# Side-chain replacements in a minibinder against FliW

The binder covered a surface of the flagellar assembly factor FliW, from Eubacteriales, made of several loops, a short stretch of strand and a helix near the C-terminus. Greasy side chains lay there alongside charged ones and exposed backbone.

Target sequence: MVIQTTRFGEIEVDEKKIIEFEKGIPGIEELKRFIFLTPKESYPIFFLQSIDEKDIALPVVNPYDFKADYNPKVKESVFKEIEIESDEDILVLNVAVVPKDLKKMTVNLAAPILINIKKFKAKQVILDDKQYSIREPMYNMLVSLIQQGGKDDAGAVTQEG

Starting 82-residue binder: MKKENLEAARNFLKEVLKKRGNVSRPERVLINIVLLTILPSGDEEIDEIVNKAKQLMSDPDEYTEEAEEALEELLRLIEERQ

All complexes were modelled, and every binding outcome was predicted from them rather than measured. Replacements were always made in the binder.

## Step 1: Positions 5, 7, 11 and 30

Helix 1 received asparagine 5 to phenylalanine, glutamate 7 to glutamine and asparagine 11 to aspartate, and helix 2 received leucine 30 to methionine. Asn5 had grazed target Val98, Glu7 had rested on target Lys100, and Asn11 had hydrogen-bonded to that lysine's backbone. Leu30 had touched target Leu102, Tyr139, Leu142 and Ile146.

Carrying these replacements, the binder was predicted to bind far worse than the starting design. Gln7 gained a hydrogen bond to target Lys100, but Asp11 lost its own, and Met30 left target Ile146. Either loss may have contributed.

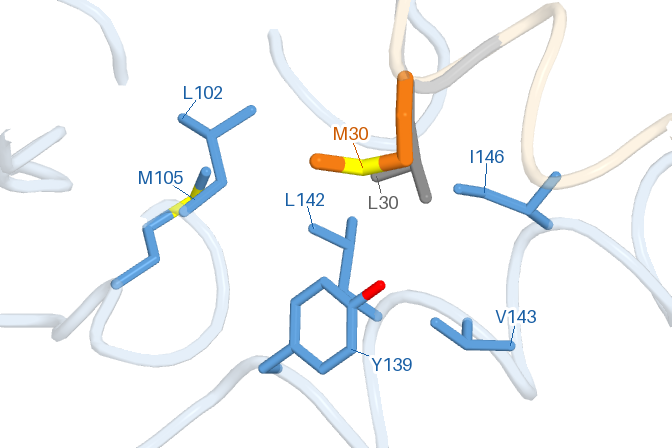
Leucine 30 to methionine near target Leu102, Tyr139, Leu142 and Ile146, with the old side chain gray, the new one orange and target residues blue. Throughout, dashed lines are the polar contacts of just the one model drawn; the text follows the consensus of the predictions, so the two can differ.

## Step 2: Positions 26, 34, 36 and 51

Helix 2 received proline 26 to glutamate, valine 34 to tryptophan and leucine 36 to tyrosine, and helix 3 received asparagine 51 to lysine. On the target, Pro26 had touched Ile146 and Gln147, Val34 had met Leu102, and Asn51 had brushed Thr6. Leu36 had lain against target Phe8 and Phe47, its backbone hydrogen-bonded to target Arg7.

The predicted annotation for this set was affinity-enhancing, and it became the best design so far. Trp34 added packing and a hydrogen bond to the backbone of target Lys100. Tyr36 kept the leucine's contacts, added packing against target Arg7 and Ser42, and hydrogen-bonded to target Glu41. Aromatics with polar groups plausibly suited these mixed surfaces, offsetting contacts lost by binder residues 7, 11 and 12, though no replacement was isolated.

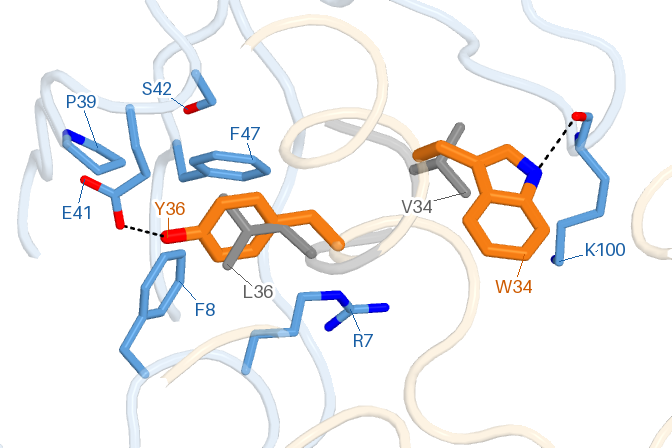
Leucine 36 to tyrosine and valine 34 to tryptophan among target Arg7, Phe8, Glu41, Phe47 and Lys100.

## Step 3: Positions 32, 39, 51 and 60

The replacements were asparagine 32 to arginine in helix 2, lysine 51 to serine in helix 3, and leucine 39 to glutamine and proline 60 to tyrosine in loops. Asn32 and Pro60 had touched target Glu41, and Lys51 had skimmed target Thr6. Leu39 had held target Arg7 through packing and a backbone hydrogen bond.

This variant's affinity was estimated to be far lower than that of the best design so far. It could not be placed reliably on the target, leaving the cause open.

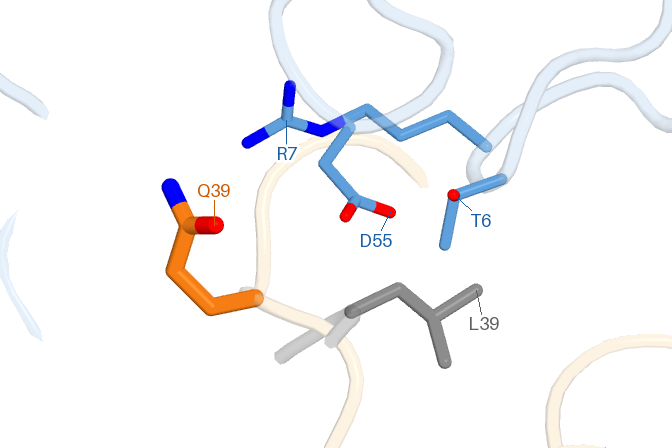
Leucine 39 to glutamine beside target Thr6, Arg7 and Asp55.

## Step 4: Position 34

Tryptophan 34 to lysine replaced the helix 2 ring that lay against target Lys100 and Leu102 and hydrogen-bonded to the former's backbone.

In this mutant, predicted binding was greatly diminished. Lys34 kept the hydrogen bond and the Leu102 contact but no longer packed against target Lys100. The ring's broad face probably mattered, and a positive charge beside another lysine may have hurt.

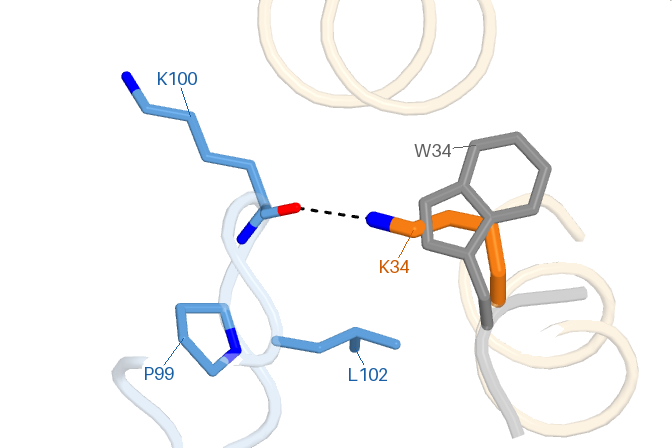
Tryptophan 34 to lysine beside target Pro99, Lys100 and Leu102.

## Step 5: Position 39

Leucine 39 to valine shortened the loop residue that lay along target Arg7 and hydrogen-bonded to it through the backbone.

With valine here, modelled binding got much worse. Val39 only grazed the arginine, and binder Trp34 lost its hold on target Lys100. Leucine's reach may have helped seat both the loop and the preceding helix.

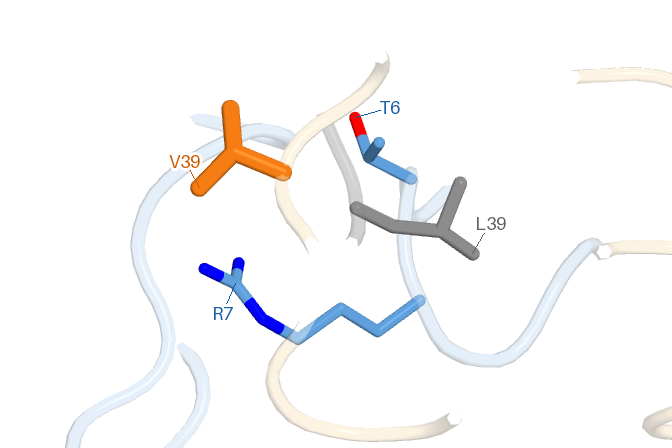
Leucine 39 to valine beside target Thr6 and Arg7.

## Step 6: Position 33

Isoleucine 33 to valine trimmed a helix 2 side chain nestled against target Ser42, Ile45 and Leu142.

Carrying valine, the binder was expected to bind worse than the best design so far. Val33 no longer reached target Leu142, suggesting that isoleucine's extra carbon filled useful hydrophobic space.

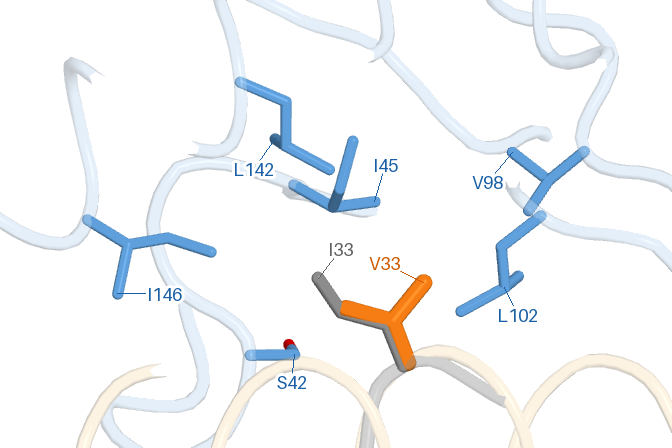
Isoleucine 33 to valine among target Ser42, Ile45 and Leu142.

## Step 7: Position 57

Methionine 57 to isoleucine altered a helix 3 residue that just brushed target Glu41.

The computed annotation was affinity-reducing. Ile57 made no lasting target contact, but so faint a loss hardly explained the result.

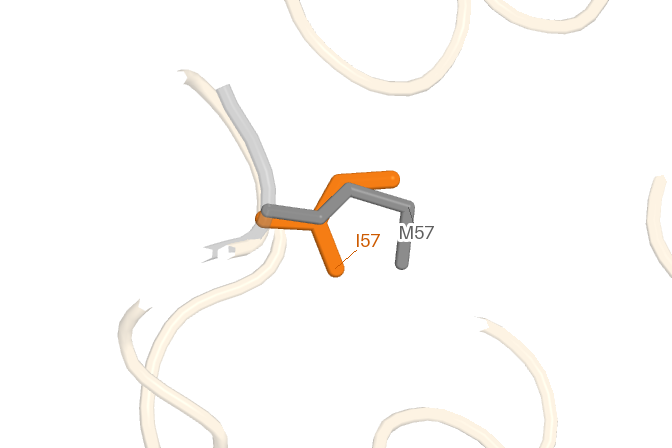
Methionine 57 to isoleucine, with no target residue close enough to be drawn.

## Step 8: Position 40

Proline 40 to alanine removed a loop ring that rested on target Thr6 and Asp55.

The variant's affinity was estimated to be far below that of the best design so far. Ala40 kept only a faint touch on target Thr6, and binder Trp34 disengaged from target Lys100. Proline likely supplied both packing and loop rigidity.

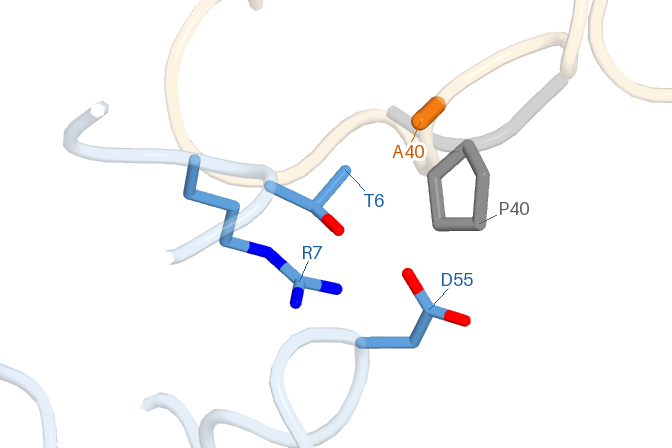
Proline 40 to alanine near target Thr6, Arg7 and Asp55.

## Step 9: Position 30

Leucine 30 to aspartate changed the helix 2 residue lying against target Leu102 and Ile146.

In this mutant, predicted binding was sharply diminished, and no trustworthy arrangement of the complex emerged. Burying a carboxylate among greasy side chains would be costly, which probably accounted for the drop.

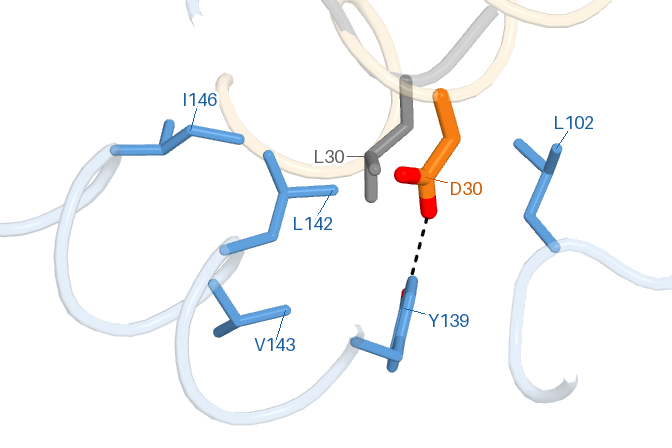
Leucine 30 to aspartate facing target Leu102, Tyr139, Leu142 and Ile146.

## Step 10: Position 8

Alanine 8 to arginine enlarged a helix 1 residue that touched target Lys100.

With arginine here, modelled binding got much worse. Arg8 lost that packing and merely skimmed target Asp101, while binder Thr37 lost its backbone hydrogen bond to Lys100. A long, positive side chain may have been unwelcome beside the lysine.

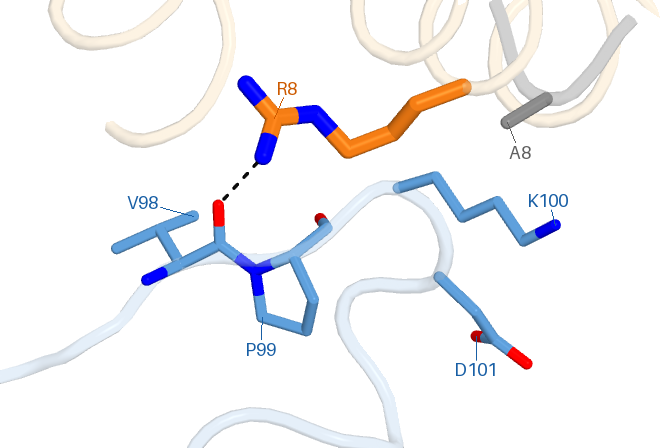
Alanine 8 to arginine near target Lys100 and Asp101.

## Step 11: Positions 12, 26, 30 and 36

Helix 1 received phenylalanine 12 to tyrosine, and helix 2 received glutamate 26 to aspartate, leucine 30 to isoleucine and tyrosine 36 to arginine. On the target, Phe12 had grazed Leu102, Glu26 had touched Ile146 and Gln147, and Leu30 had bridged Leu102 and Ile146. Tyr36 had engaged target Arg7, Phe8, Glu41, Ser42 and Phe47.

Carrying this set, the binder was predicted to bind far worse, and its placement was uncertain. Losing the tyrosine ring while bringing a positive charge near target Arg7 was one possible cause among several.

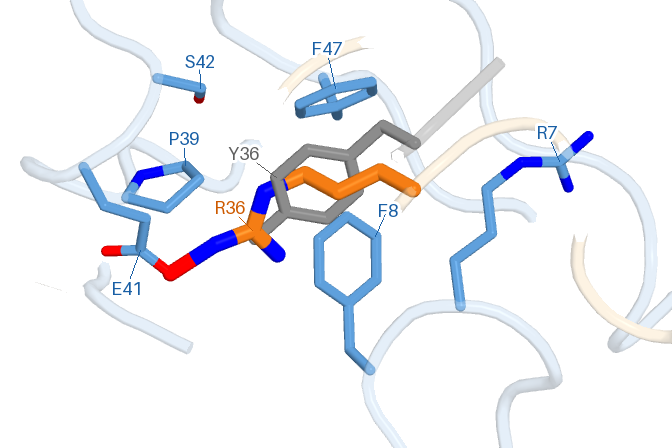
Tyrosine 36 to arginine among target Arg7, Phe8, Glu41, Ser42 and Phe47.

## Step 12: Position 26

Glutamate 26 to tryptophan replaced the helix 2 residue touching target Ile146 and Gln147.

The predicted annotation was strongly affinity-reducing. Trp26 kept those neighbours and added target Val143, so the contacts did not explain the decline.

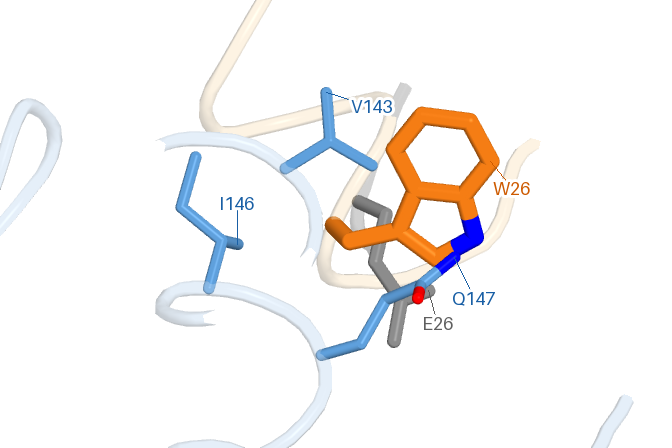
Glutamate 26 to tryptophan beside target Val143, Ile146 and Gln147.

## Step 13: Positions 5, 8, 25 and 30

Helix 1 received asparagine 5 to proline and alanine 8 to glutamine, both at positions touching target Lys100. Helix 2 received arginine 25 to alanine and leucine 30 to asparagine. Arg25 had brushed target Ile146 and Gly150, and Leu30 had met target Leu102 and Ile146.

The variant's affinity was estimated to be far lower, with no dependable binding position. A polar residue at 30 echoed step 9, but proline could also have disturbed helix 1.

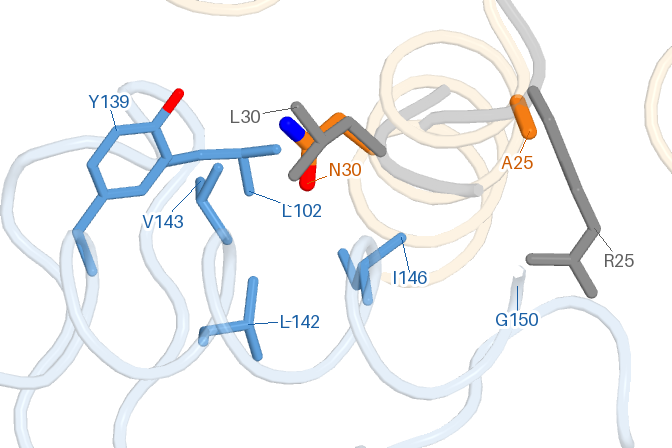
Leucine 30 to asparagine and arginine 25 to alanine, laid onto the earlier design's pose near target Leu102, Ile146 and Gly150.

## Step 14: Positions 7, 8, 29 and 39

The replacements were glutamate 7 to aspartate and alanine 8 to isoleucine in helix 1, valine 29 to isoleucine in helix 2, and leucine 39 to alanine in the following loop. Glu7 had lacked a steady partner. On the target, Ala8 had touched Lys100, Val29 had met Ser42 and Ile146, and Leu39 had held Arg7.

In this mutant, predicted binding was greatly diminished. Ile8 added target Asp101 and Ile29 kept the valine's partners, but Ala39 almost lost target Arg7. The resemblance to step 5 made position 39 a likely contributor.

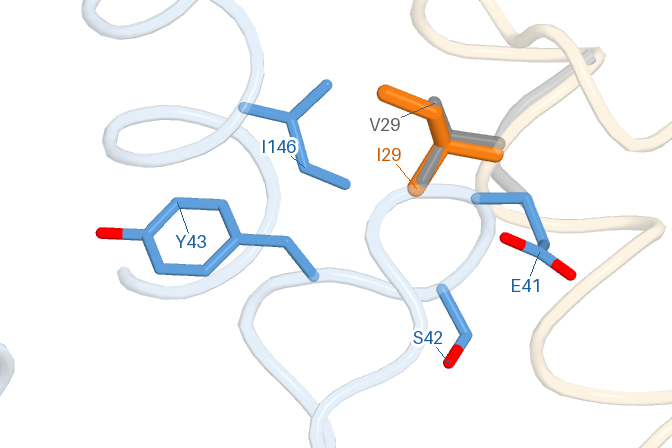
Valine 29 to isoleucine near target Ser42, Tyr43 and Ile146.

## Step 15: Positions 5, 29, 36 and 60

The replacements were asparagine 5 to glutamate in helix 1, valine 29 to tryptophan and tyrosine 36 to phenylalanine in helix 2, and proline 60 to threonine in a loop. On the target, Asn5 had touched Lys100, Val29 had met Ser42 and Ile146, and Pro60 had rested on Glu41. Tyr36 had lain against target Phe8 and Phe47 and hydrogen-bonded to target Arg7 and Glu41.

With these replacements, modelled binding got much worse, and the binder shifted. Trp29 reached target Tyr43, Pro44, Met105 and Tyr139, among others, while Phe36 lost the tyrosine's hydrogen bonds and Glu5 and Thr60 lost steady contact. The bulky tryptophan may have displaced helix 2, though its effect was not isolated.

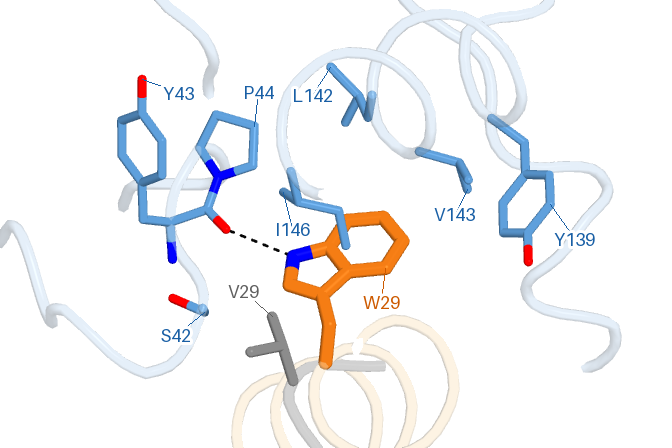
Valine 29 to tryptophan among target Tyr43, Pro44, Tyr139, Leu142 and Ile146.

## Step 16: Position 8

Alanine 8 to isoleucine was made alone, at the helix 1 position touching target Lys100.

Carrying isoleucine, the binder was predicted to bind better, and it became the best design so far. Ile8 packed against both target Lys100 and Asp101, probably adding uncharged surface where arginine had fitted poorly. The accompanying replacements had apparently masked this benefit in step 14.

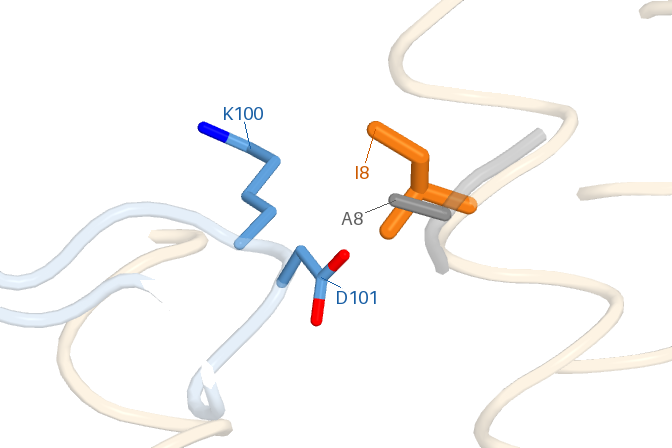
Alanine 8 to isoleucine beside target Lys100 and Asp101.

## The final design

The best design overall combined the replacements of step 2 with Ile8. It was predicted to bind better than the starting design, and its interface was modelled with confidence.

Final sequence: MKKENLEIARNFLKEVLKKRGNVSREERVLINIWLYTILPSGDEEIDEIVKKAKQLMSDPDEYTEEAEEALEELLRLIEERQ

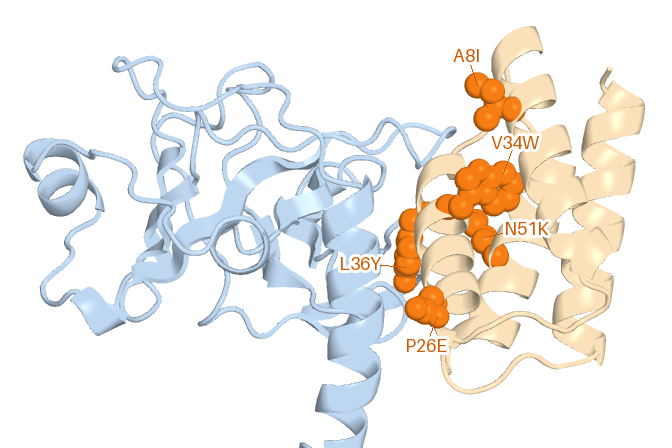
The final complex, with the target pale blue, the binder pale orange and side chains that differ from the start as orange spheres.

## What the predictions favored

Helix 2 and the following loop carried most of the interface. The predictions favored Leu30 and full-length Ile33 against the target's hydrophobic patch of Ile45, Leu102, Leu142 and Ile146. Around target Lys100, they favored the broad ring of Trp34 and the uncharged bulk of Ile8. Near target Thr6 and Arg7, they favored the reach of Leu39 and the rigid ring of Pro40. Tyr36, offering a ring to target Phe8 and Phe47 and a hydroxyl to target Glu41, also appeared well suited, though it was never tested alone.

The predictions disfavored aspartate at 30, positive charges at 8 or 34, smaller side chains at 33, 39 or 40, isoleucine at 57, and tryptophan at 26, where extra contact came with weaker predicted binding.